# Editing a nanobody against RuvC

The target was the crossover junction endodeoxyribonuclease RuvC, from Bacteria candidate phyla.

Target sequence: MIILGIDPGYDRCGFALLSKNISTSEFEVLDFGVITTNKNDIFQDRLCDLGNDISDIINKYSPTILAIEKMFWGANVNNAIRVAEARGVIEFLCRKSGCEIVEYAPTEIKSKLVGHGRAEKFQVQNVLQMRLGLQNIPQPDDAADALAIALLASEEMQN

Starting nanobody, numbered sequentially along the chain: QVQLQESGGGLVQAGGSLRLSCAASGNTSSISVMGWYRQAPGKEREFVAGILDDRTFYADSVKGRFTISRDNAKNTVYLQMNSLKPEDTAVYYCAAILRETGERYWGQGTQVTVSS

A model of the two together, with the target as the first chain:
């Protein structure tokens, strides 16, 4: 089972690839990082660049699950609309490739991984590091967030 | 610097129990999370159980059989292993992660062998 975790955005989009052996419940982190787009490009070209990077990830790793952070409407409606458009591209490409899609709220991620929804960032990162056997704190923060989403999905989709 | 010392490993029959201990010394006030890993022959080291504050986390393969706990006064973490199976045979390592740096420390390991 290969999970693609996504912390969505159009400037920066965190991604993580987590493999879970269903028979042994062993984890392997295949990759994680951040997709960035050029702020000097028009938004539609930034969407294309994001989509191309997501397609490359899909082709390389063949994920079966997309785990993505839920949208929340904030004070900056224009930014929220742009993020929603980026999420649409990611979900379309993953679904077209055959992924099941699961969504998680940020507080849900903290609550289920650390035990309370107001967990500090370092607590989430230390739990990730321990559970996944990482030598160092996962960086950058966007990628660590994507990895947390993927880990939670890997535990819930098993059921 | 943090030093970790495991104890409590040994030979036990399937269905039996063991309790592992891991005593931490040195700069223990900086520790964020402590836990246990294991490495079976020919396999990679895998996560078993962890504890952060009063919250515990377990690998799926050990849920319901293993219990992690901590005695803060002694800076010691315990792993109670019940209903042991031959598949649990491994060297068990204690690990600690520092809150600010994410630096991880390992103990030297203790052998657990479960005979059928």
């Amino acid at each position: 089972m290969i999970i693609l975790g996504i912390d969505p955005g159009y400037d920066r989009c965190g991604f993580a690839l987590l493999s879970k052996n269903i028979s042994t419940s062993e984890f392997e982190v295949l990759d994680f990082g951040v997709i960035t787009t050029n702020k000097n490009d028009i938004f539609q070209d930034r969407l294309c660049d994001l989509g191309n990077d997501i397609s490359d990830i899909i082709n390389k790793y063949s994920p079966t699950i997309l785990a993505i952070e839920k949208m929340f409407w904030g004070a900056n409606v224009n930014n929220a609309i742009r993020v929603a458009e980026a999420r649409g591209v990611i979900e379309f490409l993953c679904r077209k490739s055959g992924c099941e899609i699961v969504e998680y709220a940020p507080t849900e991620i903290k609550s289920k991984l650390v035990g309370h929804g107001r967990a500090e960032k370092f607590q989430v990162q230390n739990v990730l590091q321990m559970r996944l056997g990482l030598q160092n704190i996962p960086q950058p923060d966007d990628a660590a967030d994507a990895l947390a989403i993927a880990l939670l999905a890997s535990e819930e989709m098993q059921n | 610097q943090v030093q970790l010392q495991e104890s409590g490993g040994g030979l036990v029959q399937a269905g039996g129990s063991l309790r592992l201990s891991c005593a931490a010394s040195g700069n223990t006030s900086s520790i964020s999370v402590m836990g246990w890993y294991r490495q079976a022959p020919g396999k990679e080291r895998e996560f078993v159980a962890g504890i952060l504050d009063d919250r515990t986390f377990y690998a799926d393969s050990v849920k319901g059989r293993f219990t992690i706990s901590r005695d803060n006064a002694k800076n010691t973490v315990y792993l109670q292993m019940n209903s042991l199976k031959p598949e649990d045979t491994a060297v068990y390592y204690c690990a600690a992660i520092l809150r600010e740096t994410g630096e991880r420390y390992w103990g030297q390991g203790t052998q657990v062998t479960v005979s059928s």

Every structure here was computed, and every change in binding reflects a prediction of the interface rather than a measurement.

## CDR1 and CDR3 along the target helix

With the starting nanobody as the reference, the first candidate changed S to N at position 32, in CDR1. The serine had rested against the target's N126 and hydrogen-bonded to it. This edit was predicted to be deleterious. Asparagine kept both interactions and also reached the target's F122, so the contacts alone did not explain the decline.

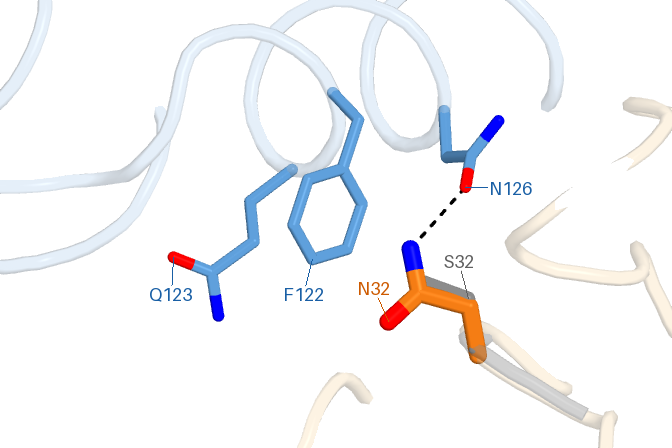
S to N at position 32 near target F122, Q123 and N126, with the old side chain gray, the new one orange and target residues blue. Here and below, any dashes link polar atoms that lie close in one sampled model; the text counts only contacts that most of the models share.

The next candidate paired G to L at position 35, in CDR1, with G to N at position 102, in CDR3. G35 had grazed the target's M130, and G102 had bonded through its backbone to the target's Q129. The pair ranked worse. Both new side chains gained contacts, with target M130 and with Q129 and I137 respectively, but the binder's V33 and Y37 lost their packing on M130. Leucine may have crowded out its neighbors.

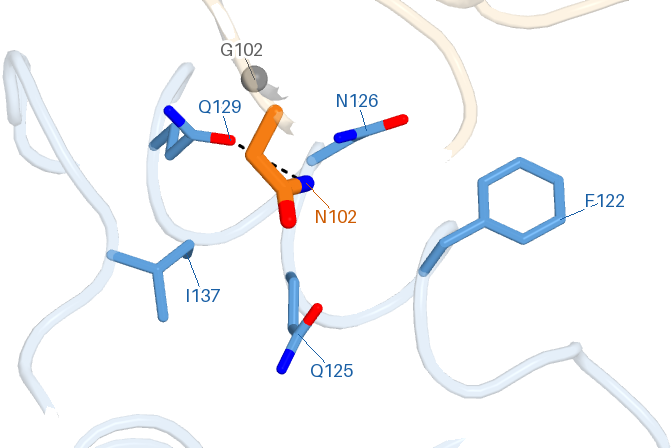
G to N at position 102, with target N126, Q129 and I137.

Then came S to M at position 32, again replacing the serine bonded to target N126. It was a far poorer predicted binder. Methionine lay against target F122 and N126 without the hydrogen bond, and the binder's I97 lost touch with N126. The position seemed ill suited to a long, nonpolar side chain.

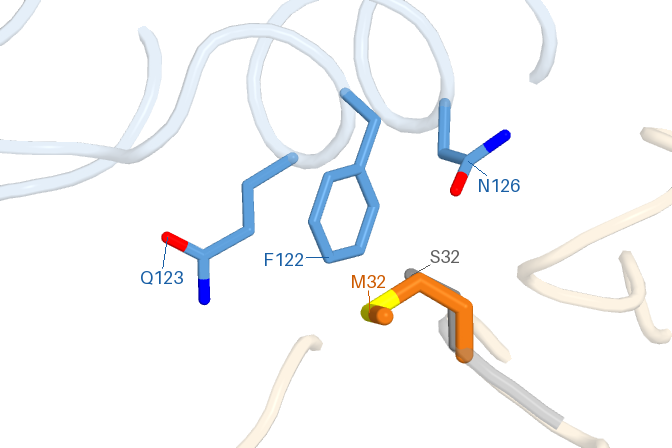
S to M at position 32, with target F122, Q123 and N126.

Another candidate combined S to W at position 32, beside target N126, with Y to L at position 58, a CDR2 residue that had brushed target R131. The result was computed to be highly unfavorable, and no reliable bound arrangement emerged. Bulk at 32 was a plausible cause, though the edits could not be separated.

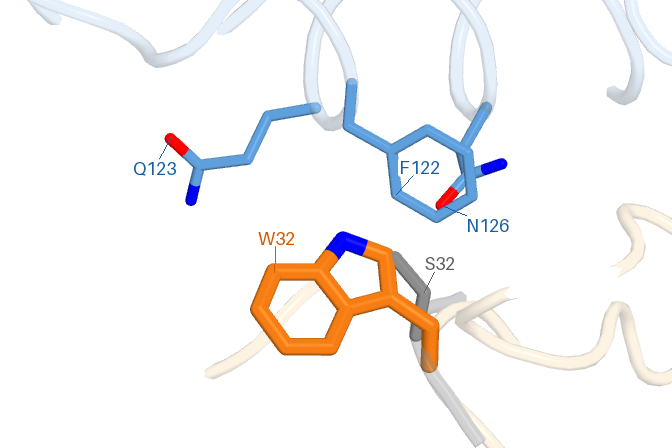
S to W at position 32, with target F122, Q123 and N126.

In CDR3, I to N at position 97 accompanied G to K at position 102. The isoleucine had lain across target N126, Q129 and M130, and the glycine had made its backbone bond to Q129. Together they were predicted to impair binding severely. The nanobody could not be placed with confidence, so the loss of a hydrophobic side chain beside M130 was only a possible explanation.

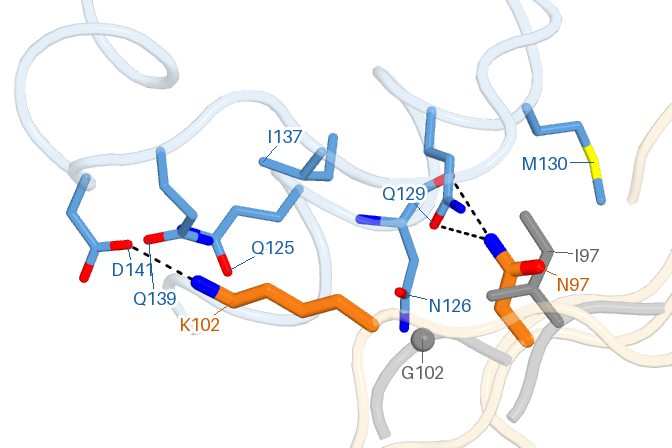
I to N at position 97 and G to K at position 102, with target N126, Q129, M130 and I137.

G to P at position 102 put a rigid ring on the residue bonded to target Q129. It ranked worse. The backbone bond survived and proline touched target I137, but the binder's S32 no longer packed against N126. Stiffening the loop may have shifted the surrounding fit.

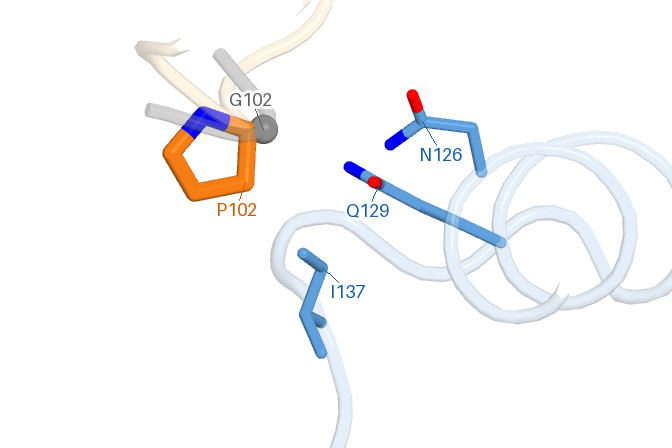
G to P at position 102, with target N126, Q129 and I137.

The same glycine, with its backbone link to target Q129, was then edited G to H at position 102. This was predicted to be beneficial and became the reference. Histidine preserved the link, packed against target F122, Q125 and I137, and hydrogen-bonded to Q125 and N126. Nearby, the binder's R99 gained a backbone bond to N126, and its E100 met F122. A flat ring with polar nitrogens probably suited this mixture of amides and hydrophobic groups.

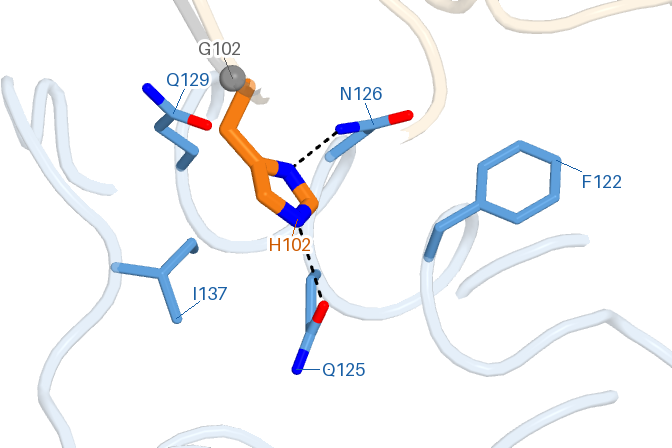
G to H at position 102, with target F122, Q125, N126, Q129 and I137.

## The flanks of the site

One candidate joined R to H at position 55, in CDR2, with R to L at position 104, in CDR3. In the reference, R55 had touched target V114 and bonded to the backbone of K112, while R104 had bonded to the backbone of target L134. The pair was a better predicted binder and was carried forward. H55 bonded to the backbone of target L113 and nestled against L113, V114 and G115, whereas L104 made only glancing contact. The compact ring may have fitted this helix end more closely, but neither edit was tested alone.

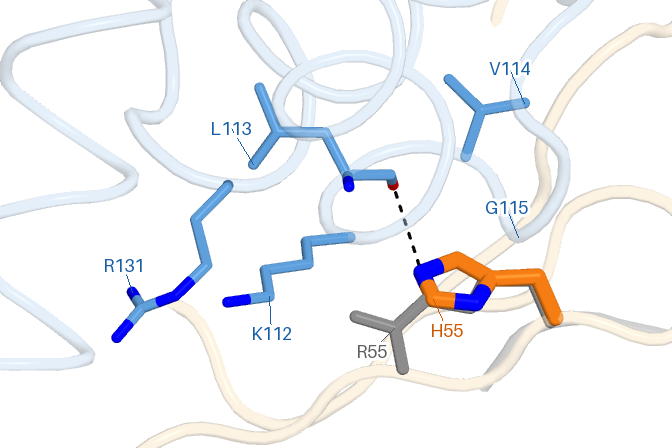
R to H at position 55, with target K112, L113, V114 and G115.

Next, S to G at position 32 came with R to K at position 99. The serine had bonded to target N126, and the arginine had packed on target F122 while its backbone also bonded to N126. The combination was computed to be favorable and became the reference. Lysine kept arginine's contacts, glycine hardly reached N126, and the binder's L98 gained a backbone bond to that residue. Removing a side chain may have let CDR3 settle against the helix, although lysine could also have contributed.

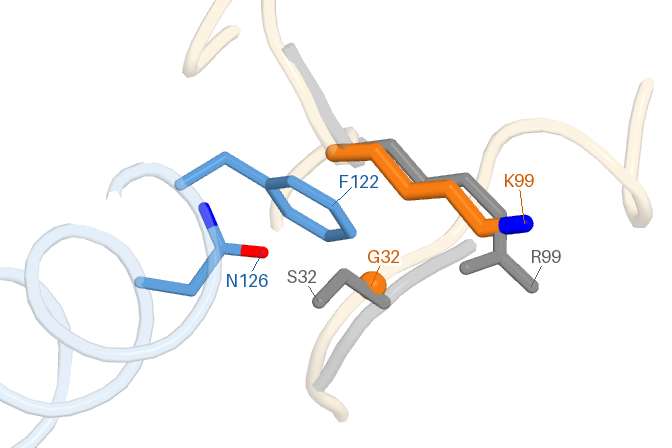
S to G at position 32 and R to K at position 99, with target F122 and N126.

## The surface around target M130

G to S at position 32 was then combined with I to Y at position 97. The glycine had skimmed target N126, and the isoleucine had covered Q129 and M130. This candidate ranked worse. Serine recovered its bond to N126, and tyrosine added bonds to the target backbone at Q129 and L134. The contacts offered no clear reason for the drop, a reminder that extra hydrogen bonds need not improve a design.

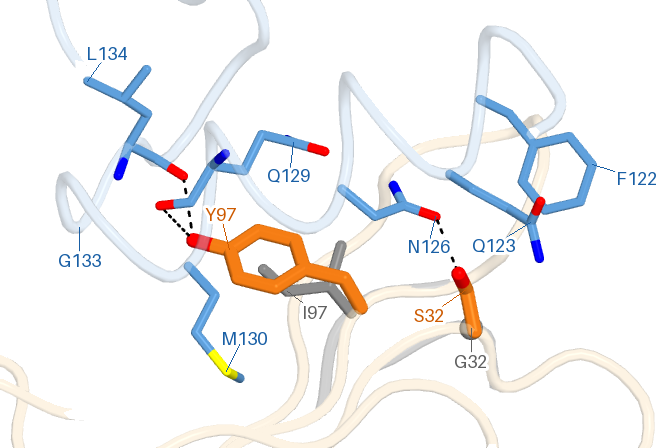
G to S at position 32 and I to Y at position 97, with target F122, N126, Q129, M130 and L134.

G to M at position 35 and Y to P at position 58 replaced residues that had lightly touched target M130 and R131, respectively. They were predicted to be strongly deleterious, leaving no dependable model of the complex. Methionine might have crowded M130, or proline might have distorted the nanobody's backbone.

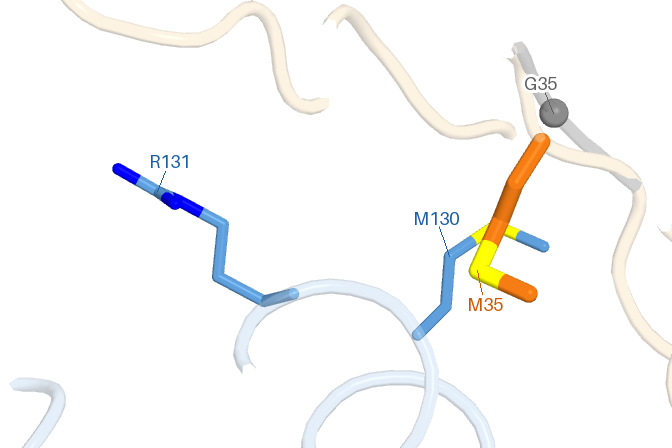
G to M at position 35, laid onto the reference's pose, with target M130 and R131.

## CDR2 and the neighboring helix face

A further candidate carried H to I at position 55 and F to W at position 57. The histidine had bonded to the target's L113 backbone and packed along L113 to G115, while the phenylalanine had covered target V127, M130 and R131. It ranked far worse. Tryptophan took over the bond to L113 but left M130, and the binder's L52, K99 and E100 each lost a contact. The changes appeared to disturb the fit as far away as CDR3.

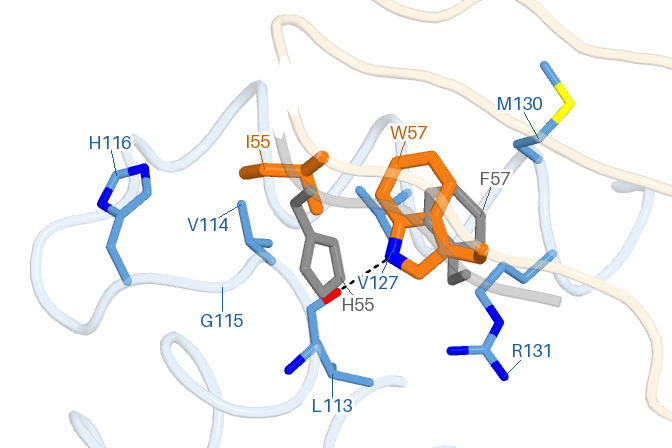
H to I at position 55 and F to W at position 57, with target L113, V114, V127, M130 and R131.

G to A at position 32 was paired with L to E at position 52. The glycine had just reached target N126, and the CDR2 leucine had packed against target Q123 and V127. The pair was computed to be very unfavorable. Alanine made little contact, while glutamate bonded to N126 but lost V127. The binder's D60 also lost its salt bridge to target K20. Placing a charge beside a hydrophobic patch may have been costly, though alanine's share was unknown.

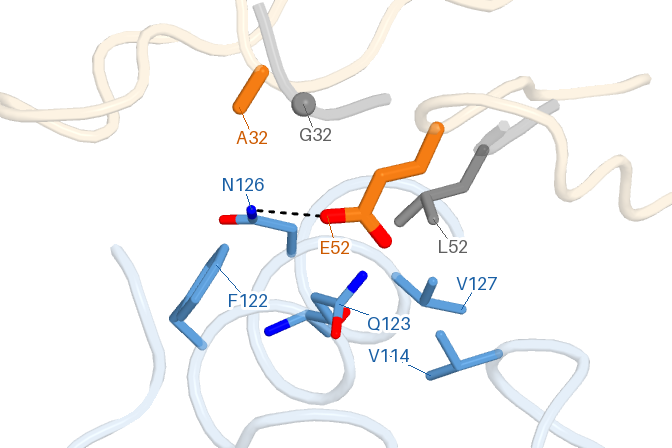
G to A at position 32 and L to E at position 52, with target Q123, N126 and V127.

Then H to D at position 55 came with I to V at position 97, replacing the ring bonded to target L113 and the side chain covering Q129 and M130. This was a much poorer predicted binder. Aspartate lost L113 altogether, and valine no longer reached M130. Both shorter residues probably left useful surface uncovered.

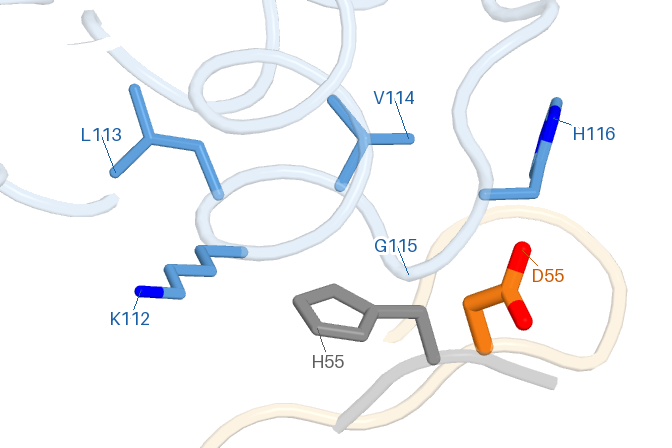
H to D at position 55, with target L113, V114 and G115.

L to H at position 52 and H to R at position 55 exchanged the leucine on target Q123 and V127 and the histidine along L113 to G115. The edits were predicted to impair binding greatly. H52 bonded to the target's V114 backbone but gave up Q123, and R55 touched only G115. A histidine at 52 apparently could not stand in for one at 55.

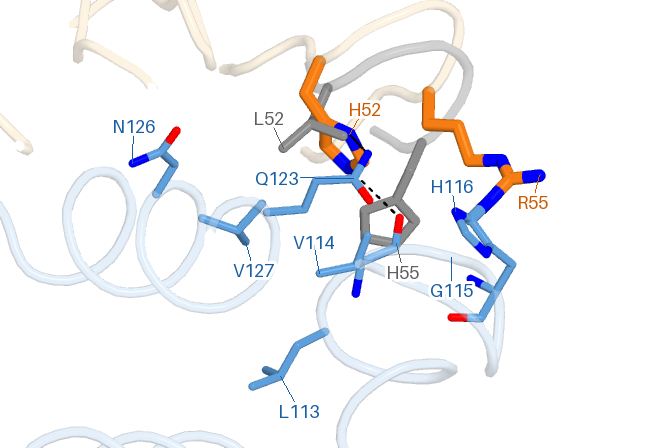
L to H at position 52 and H to R at position 55, with target L113, V114, G115, Q123 and V127.

H to I at position 55 was also tried alone, removing the ring that had bonded to the target's L113 backbone. It was predicted to be deleterious. Isoleucine touched only target V114, and the binder's L52, K99 and E100 again lost contacts. This supported a role for histidine's shape and hydrogen bond, and suggested that tryptophan at 57 had deepened the earlier, larger decline.

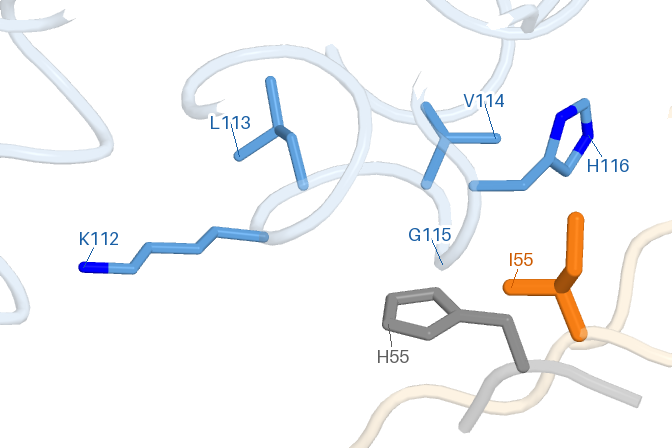
H to I at position 55, with target L113, V114 and G115.

G to S at position 50, in CDR2, was combined with I to T at position 97. The glycine had grazed target M130, and the isoleucine had packed on Q129 and M130. The candidate ranked worse. Serine added little and threonine traded Q129 for N126, while the binder's L52 and D53 both let go of target Q123. Either edit might have nudged CDR2 out of place.

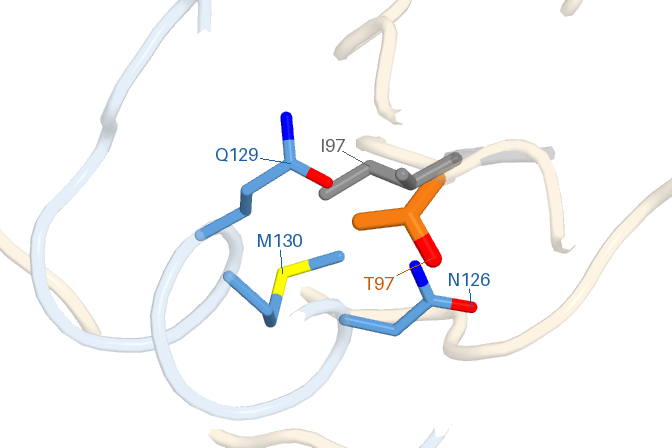
I to T at position 97, with target N126, Q129 and M130.

## The interface as a whole

The best design carried G32, H55, K99, H102 and L104. It ranked far better than the start, and its interface was predicted with confidence.

Final sequence: QVQLQESGGGLVQAGGSLRLSCAASGNTSSIGVMGWYRQAPGKEREFVAGILDDHTFYADSVKGRFTISRDNAKNTVYLQMNSLKPEDTAVYYCAAILKETHELYWGQGTQVTVSS

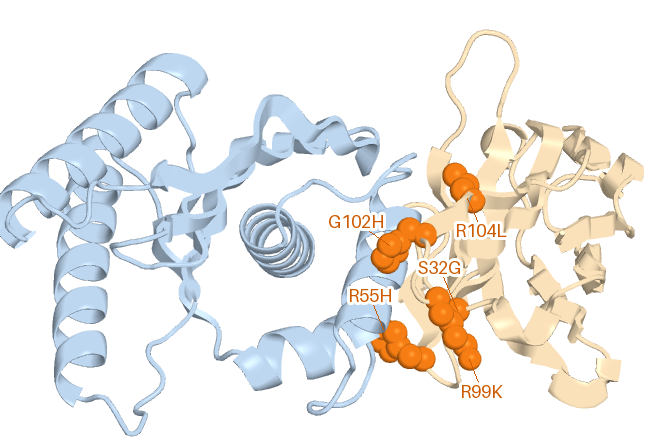
The final complex, with the target pale blue, the binder pale orange and the side chains that differ from the start as orange spheres.

The predictions favored a hydrophobic cover for the target's V127 and M130, supplied by the binder's V33, Y37, F47, L52, F57 and I97. Around it they favored well-placed polar groups: histidine at 102 against target Q125 and N126, histidine at 55 against the L113 backbone, and the CDR3 backbone at 98 and 99 against N126. The binder's D53 and D60 held the edges at target Q123 and K20.

Position 32 appeared to do best with little or no side chain. The predictions disfavored enlarging that residue, putting proline at 102 or putting isoleucine at 55. Candidates that enlarged the binder's G35 or G50, or replaced its L52, F57, Y58 or I97, also ranked worse, although those edits always came in pairs and their individual costs remained uncertain.